The binder covers a largely helical surface on S-adenosylmethionine decarboxylase proenzyme from Bacteroidota. The patch is rich in aspartate and glutamate, with several nonpolar side chains and an arginine among them.

The target sequence is: MNELGLHILMEFNDCSLDILNDLESLEVAMNDAAAASKATIIKSVFHQFSPQGVTGVVVVAESHLAIHTWPEHGYAAVDFFTCNLKMDYKKAYDLLVERLNSKNHNFKSIKRGLIVSKSLENELSNS

The binder is a 113-residue nanobody, which starts as: DVQLQASGGGSVQAGGSLRLSCVASQNIDKFYFMGWYRQVPGSQRERVALISMFSKRPAGSVEGRFTISRDNAKNSIYLQMNNLKPEDSAVYYCRAFRRRSYWGQGTQVTVSS

Residues are numbered sequentially along each chain, without an antibody numbering scheme. Every structure and outcome described here is computed rather than measured.

In the starting model, all three binding loops (CDR1, CDR2 and CDR3) and part of the framework meet the target. Binder arginines 47, 57, 95, 98 and 99 form salt bridges with target glutamates, while the rings of binder Tyr32, Phe33, Tyr37, Phe54 and Phe97 lie against the helices. Each variant is made from the running best, initially this design, and compared with it.

## Variant 1: Phe97Leu

With Phe97Leu in CDR3, the binder is predicted to hold the target less firmly. The phenylalanine ring rests against target Ser25, whereas leucine only grazes that residue and target Asp22. Both side chains are hydrophobic, so the loss probably reflects shape, since leucine lacks the reach and flat face of a ring. Phe97 stays.

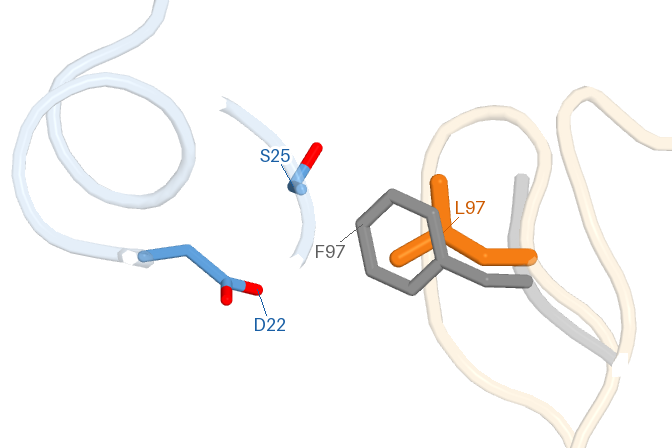
Phe97Leu beside target Asp22 and Ser25, with the old side chain in gray, the new one in orange and target residues in blue. Here and below, any dashes link polar atoms that lie close in one sampled model; the text counts only contacts that most of the models share.

## Variant 2: Tyr32Phe

With Tyr32Phe in CDR1, the modelled binder appears to bind about as tightly as before. Removing the hydroxyl removes a hydrogen bond to target Glu98, but the ring still lies against target Glu98 and Arg99. Binder Arg99 also loses its salt bridge to target Glu98. These polar links seem to add little in this setting, perhaps because water competes for them. The swap is not kept.

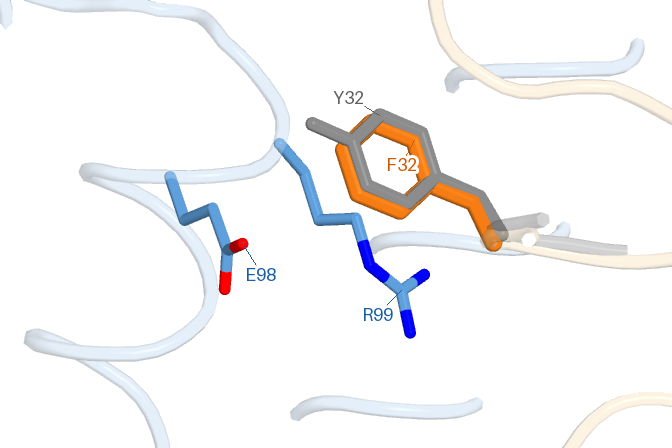
Tyr32Phe with target Glu98 and Arg99.

## Variant 3: Phe33Ser

In this model, Phe33Ser in CDR1 appears to leave the binder worse at binding the target. Phenylalanine covers target Ser25 and Val28, while the small, polar serine reaches only Val28. Elsewhere, binder Arg95 gains a salt bridge to target Asp22, but binder Arg47 loses one to target Glu24 and binder Arg57 loses its hydrogen bond to target Asn31. Reduced nonpolar cover is a plausible cause, and the starting design stands.

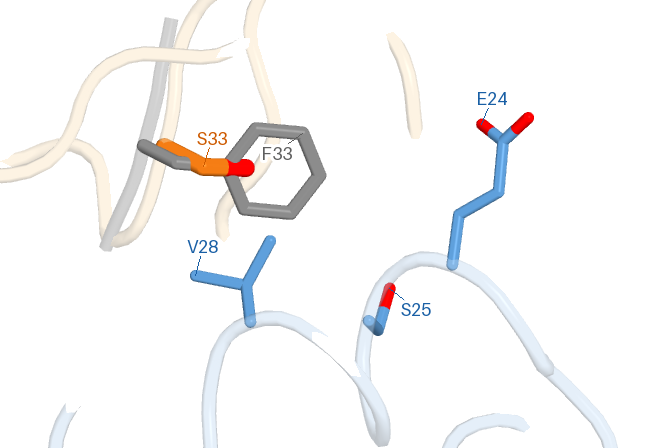
Phe33Ser with target Glu24, Ser25 and Val28.

## Variant 4: Tyr32Arg

For Tyr32Arg, predicted binding deteriorates sharply versus the running best. Tyrosine sits against target Glu98 and Arg99, but the variant cannot be placed reliably on the target, so its contacts are unknown. Repulsion from target Arg99 is one possibility, as even an acidic surface can have a locally positive spot. The swap is dropped.

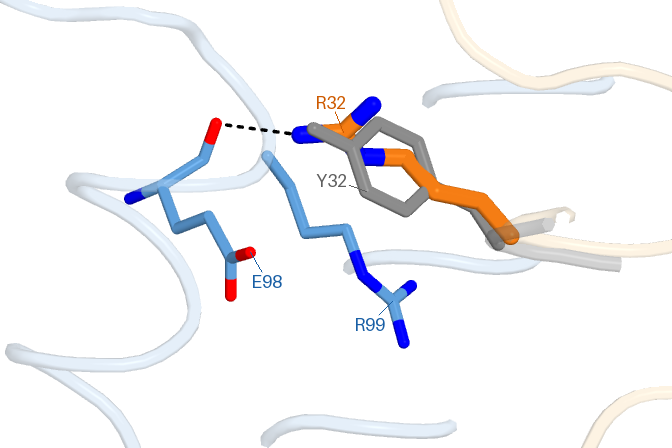
Tyr32Arg with target Glu98 and Arg99.

## Variant 5: Ser52Pro

With Ser52Pro in place in CDR2, computed binding stays roughly level. Serine's hydrogen bond to target Asp32 gives way to a nonpolar contact between proline and target Val28. Among other shifts, binder Tyr37 and Arg47 lose polar links to target Glu24, while binder Arg95 gains a salt bridge to target Asp22. The gains and losses may cancel. Ser52 is retained.

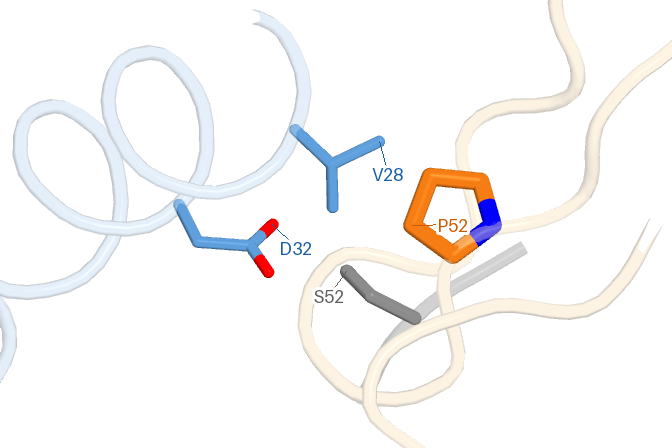
Ser52Pro with target Val28 and Asp32.

## Variant 6: Phe54Asn

Phe54Asn, within the binder's CDR2, is predicted to strongly disfavor binding. The ring spans target Asp32, Ala35, Ala36 and Leu95, a mostly nonpolar patch. Asparagine keeps only the contact with Ala35, and binder Arg47 loses its salt bridge to target Glu24. A short, polar amide is probably a poor cover for these alanine and leucine side chains. The running best is unchanged.

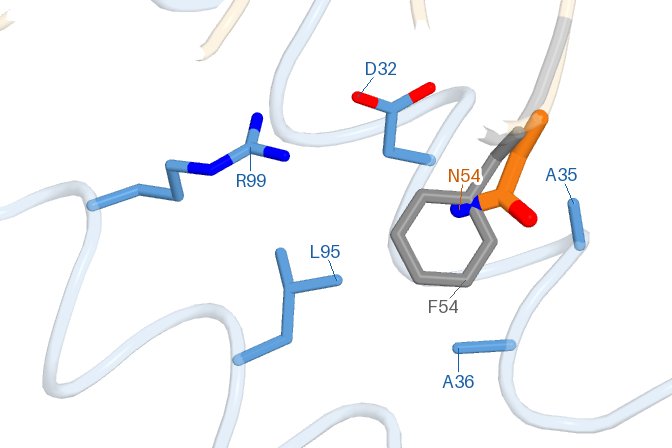
Phe54Asn with target Asp32, Ala35, Ala36, Leu95 and Arg99.

## Variant 7: Phe33Met

With Phe33Met, the binder is expected to hold the target more firmly. Methionine keeps the contact with target Val28 and trades target Ser25 for Glu24. Around it, binder Leu50 now meets target Val28, binder Phe97 reaches target Ile19 and binder Arg95 pairs with target Asp22, although binder Arg99 loses a hydrogen bond to the backbone of target Glu98.

A flexible nonpolar chain may let the neighbors settle more closely than a rigid ring does, while supplying the bulk that serine lacks. This variant becomes the running best.

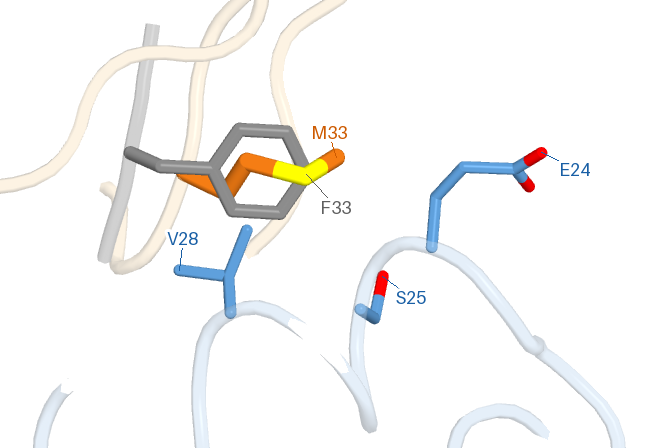
Phe33Met with target Glu24, Ser25 and Val28.

## Variant 8: Phe54Tyr

With Phe54Tyr, the modelled binder appears to bind the target more tightly. Tyrosine covers the same target residues as phenylalanine: Asp32, Ala35, Ala36 and Leu95. No new hydrogen bond appears for the hydroxyl, so the contacts do not explain the gain. Tyr54 is carried forward alongside Met33.

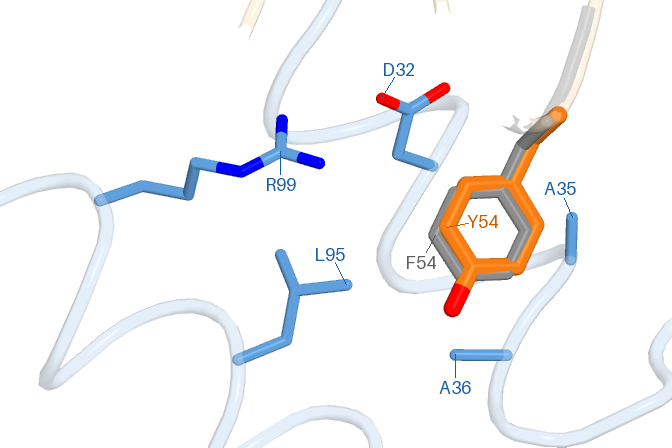
Phe54Tyr with target Asp32, Ala35, Ala36, Leu95 and Arg99.

## Variant 9: Tyr54Asn

In this model, Tyr54Asn appears to leave the binder far worse at binding the target. Asparagine touches target Asp32 and forms a hydrogen bond with it, but gives up target Ala35, Ala36 and Leu95. Together with Phe54Asn, this suggests that covering the nonpolar patch is worth much more than one added polar link. Tyr54 stays.

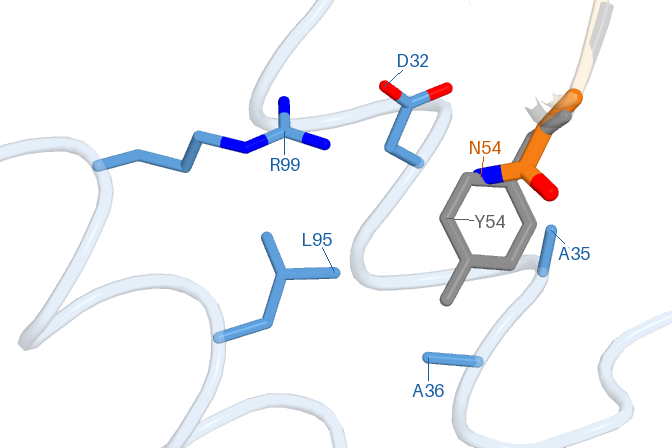
Tyr54Asn with target Asp32, Ala35, Ala36, Leu95 and Arg99.

## Variant 10: Tyr32Asp and Ser101Ala

For Tyr32Asp together with Ser101Ala, predicted binding improves over the running best. Binder Asp32 gives up tyrosine's contacts with target Glu98, stays against target Arg99 and forms a salt bridge with it. In CDR3, binder Ser101 only brushes target Asp22, and alanine makes no lasting contact. Nearby, binder Phe97 gains target Asp18 and Asp22, and binder Arg100 also reaches Asp18. Binder Arg57 loses its packing against target Glu27 but keeps the salt bridge.

Charge pairing at position 32 would fit the poor result for arginine there, but closer CDR3 contact could matter too, and neither swap is tested alone. Both are carried forward.

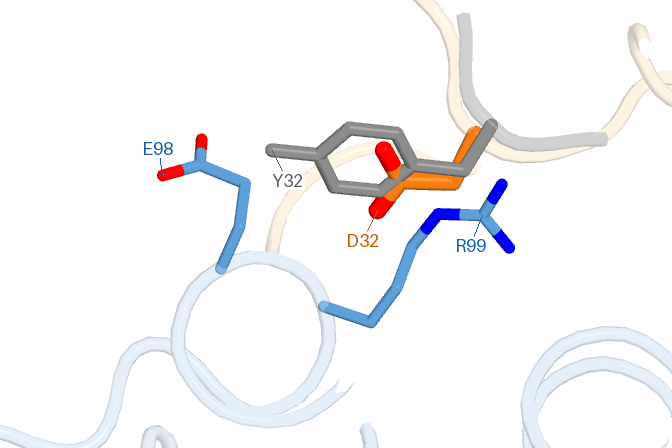
Tyr32Asp with target Glu98 and Arg99.

## Variant 11: Asp32Gly and Arg99Ser

With Asp32Gly and Arg99Ser in place on the binder, computed binding falls. Glycine replaces the salt bridge to target Arg99 with a backbone hydrogen bond. In CDR3, serine loses arginine's salt bridge to target Glu98 and hydrogen bond to target Asn101, and merely skims the surface. Binder Arg98 also loses its bridge to target Glu98. Lost charge pairing is a likely cause, though the cost cannot be divided between the swaps. Neither is kept.

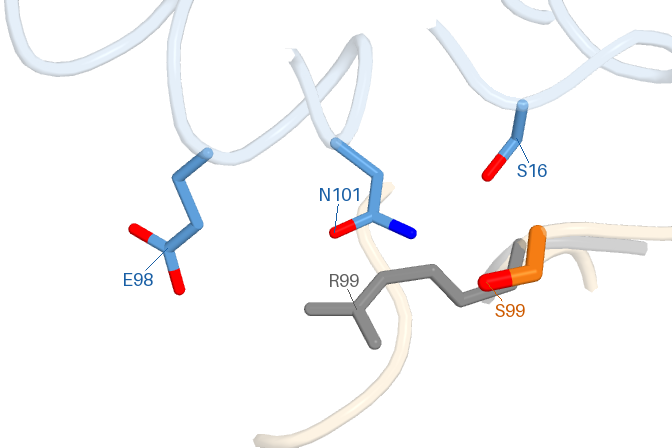
Arg99Ser with target Ser16, Glu98 and Asn101.

## Variant 12: Met33Phe

Met33Phe, which restores the starting residue within CDR1, is predicted to strongly disfavor binding. The ring returns to target Ser25 and Val28 and leaves Glu24. Binder Arg57 regains packing against target Glu27, but binder Leu50 parts from target Val28, and binder Phe97 from target Asp18 and Asp22. The reversal supports the idea that methionine helps by letting its neighbors fit. Met33 stays.

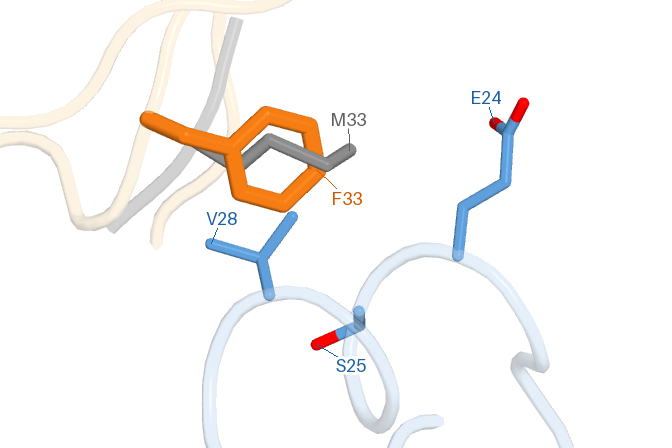
Met33Phe with target Glu24, Ser25 and Val28.

## Variant 13: Asp32Asn and Met33Phe

With Asp32Asn and Met33Phe, the binder is predicted to hold the target far less firmly. Neutral asparagine makes a hydrogen bond to target Arg99 in place of the salt bridge. Phenylalanine touches target Glu24, Ser25 and Val28, yet binder Phe97 loses target Asp18 and Asp22, and binder Arg100 also leaves Asp18. Since Met33Phe alone causes a large drop, this says little about the charge at position 32. Both swaps are discarded.

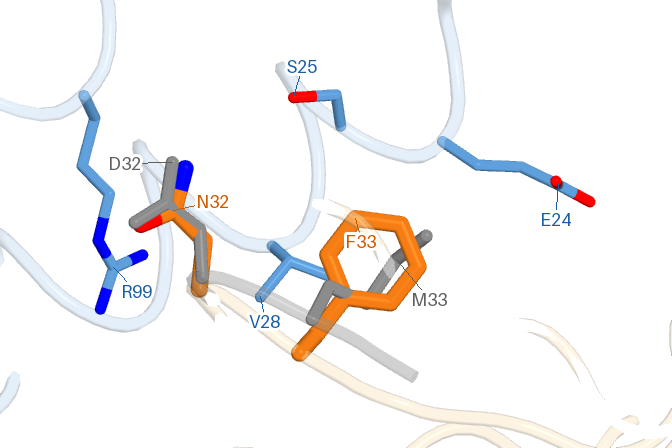
Asp32Asn and Met33Phe with target Glu24, Ser25, Val28 and Arg99.

## Variant 14: Arg99Thr

With Arg99Thr, the modelled binder appears to bind the target less tightly. The salt bridge to target Glu98 and hydrogen bond to target Asn101 disappear, leaving only glancing contact with target Ser16, Asp18, Ile19 and Asn101. Like serine, threonine probably lacks the length and charge to engage arginine's partners, and here the effect belongs to one position. Binder Arg99 is retained.

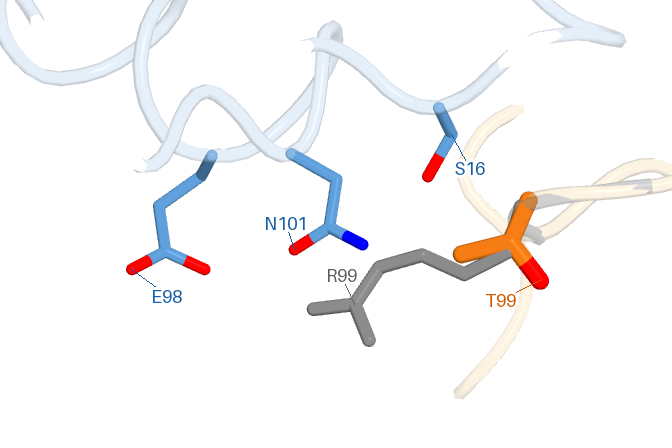
Arg99Thr with target Ser16, Glu98 and Asn101.

## Variant 15: Phe97Ile

In this model, Phe97Ile appears to leave the binder much worse at binding the target. In the running best, the ring lies across target Asp18, Ile19, Asp22 and Ser25, whereas isoleucine scarcely reaches the last three. Binder Arg99 also loses its polar links to target Glu98 and Asn101, and binder Arg100 leaves target Asp18. The ring may therefore help seat the rest of CDR3. The swap is dropped.

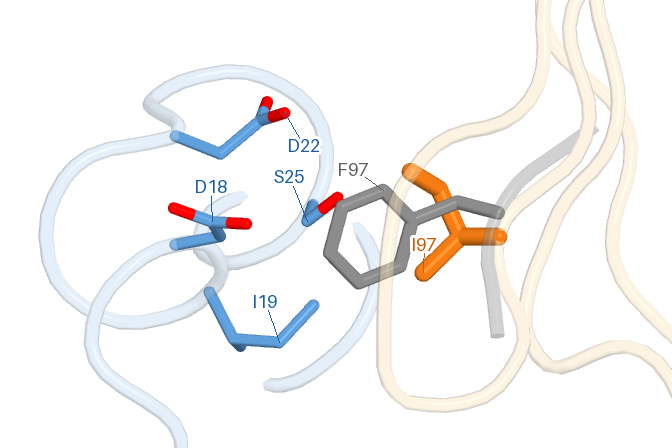
Phe97Ile with target Asp18, Ile19, Asp22 and Ser25.

## Variant 16: Arg57Ser and Phe97Leu

For Arg57Ser together with Phe97Leu, predicted binding deteriorates greatly versus the running best. In CDR2, serine loses arginine's salt bridge to target Glu27 and finds no stable partner. Leucine keeps only target Ser25 from the ring's footprint. Binder Met33 also leaves target Glu24, and binder Arg100 leaves target Asp18. Phe97Leu is already unfavorable in the starting design, so the share due to Arg57Ser is uncertain. Neither swap is kept.

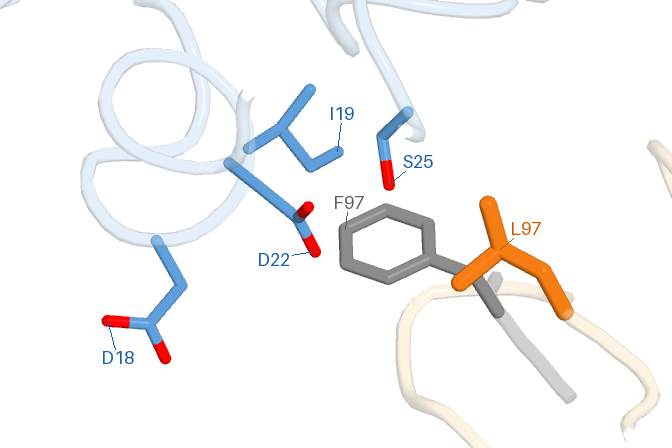
Phe97Leu with target Asp18, Ile19, Asp22 and Ser25.

## Variant 17: Arg57Tyr and Arg95Asn

With Arg57Tyr and Arg95Asn in place, computed binding falls. Tyrosine exchanges the salt bridge to target Glu27 for contact with target Val28 and Asn31 and a hydrogen bond to target Asp32. In CDR3, asparagine loses the bridge to target Asp22 and makes no lasting contact. Binder Met33 gains target Ser25, while binder Phe97 and Arg100 leave target Asp18. The new contacts apparently fail to offset the losses, although neither swap is isolated. The running best stands.

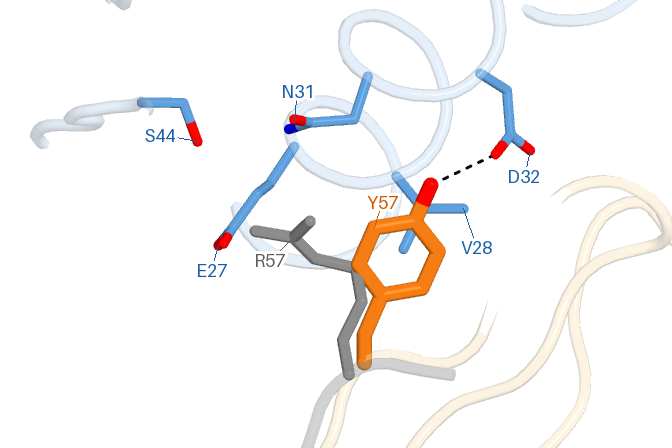
Arg57Tyr with target Glu27, Val28, Asn31, Asp32 and Ser44.

## Variant 18: Ser52Val

Ser52Val, within the binder's CDR2, is predicted to strongly disfavor binding. Serine forms a hydrogen bond to target Asp32, while the valine variant yields no reliable arrangement of the complex. Proline loses that bond without penalty in the starting design, so the bond alone is an unlikely explanation. Valine's branched side chain might crowd the site, but there are no contacts to confirm this. Ser52 stays.

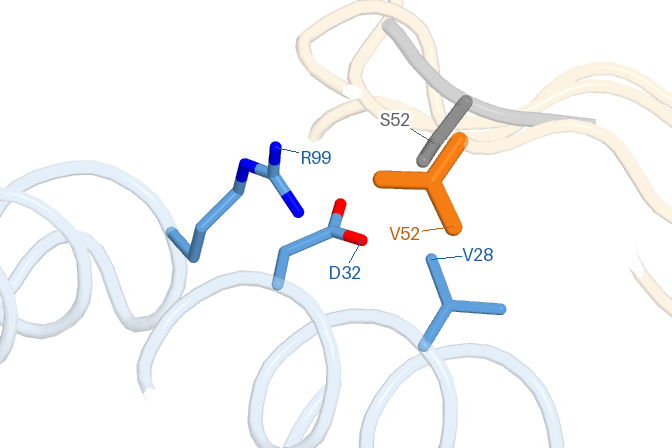
Ser52Val laid onto the earlier design's pose, with target Val28, Asp32 and Arg99.

## What the target wants

The best design overall is variant 10, which carries Tyr32Asp, Phe33Met, Phe54Tyr and Ser101Ala. Its predicted binding is far better than that of the starting design, and its interface is modelled with confidence.

Its sequence is: DVQLQASGGGSVQAGGSLRLSCVASQNIDKFDMMGWYRQVPGSQRERVALISMYSKRPAGSVEGRFTISRDNAKNSIYLQMNNLKPEDSAVYYCRAFRRRAYWGQGTQVTVSS

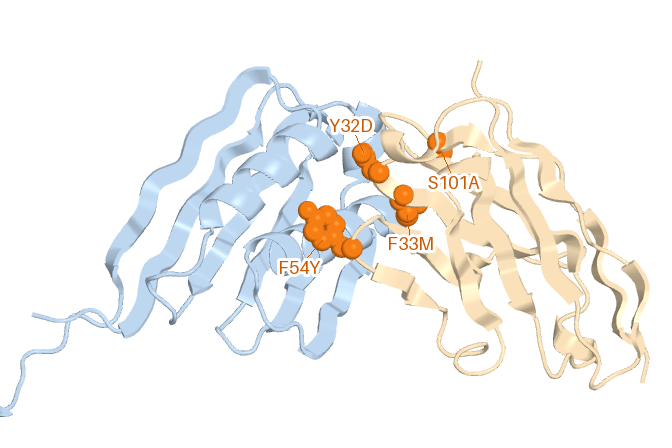
The whole final complex, with the target in pale blue, the binder in pale orange and the side chains that differ from the start as orange spheres.

The predictions favor a binder built around two aromatic rings and one flexible nonpolar side chain. Position 54 covers target Ala35, Ala36 and Leu95, with tyrosine preferred to phenylalanine. Phenylalanine at 97 spans target Asp18, Ile19, Asp22 and Ser25. Methionine at 33 lies against target Glu24 and Val28 and seems to let its neighbors close in.

Around these, the favored design matches charge locally. Binder Arg99 pairs with target Glu98 and reaches target Asn101, a preference supported by a single swap. Binder Arg57 and Arg95 meet target Glu27 and Asp22, and binder Asp32 meets target Arg99, although the evidence for these three, as for binder Ala101, comes only from paired swaps.

On the binder, the predictions argue against asparagine at 54, leucine or isoleucine at 97, serine or phenylalanine at 33, short polar residues at 99 and valine at 52. They also disfavor arginine at position 32, where this otherwise acidic surface presents a positive charge of its own.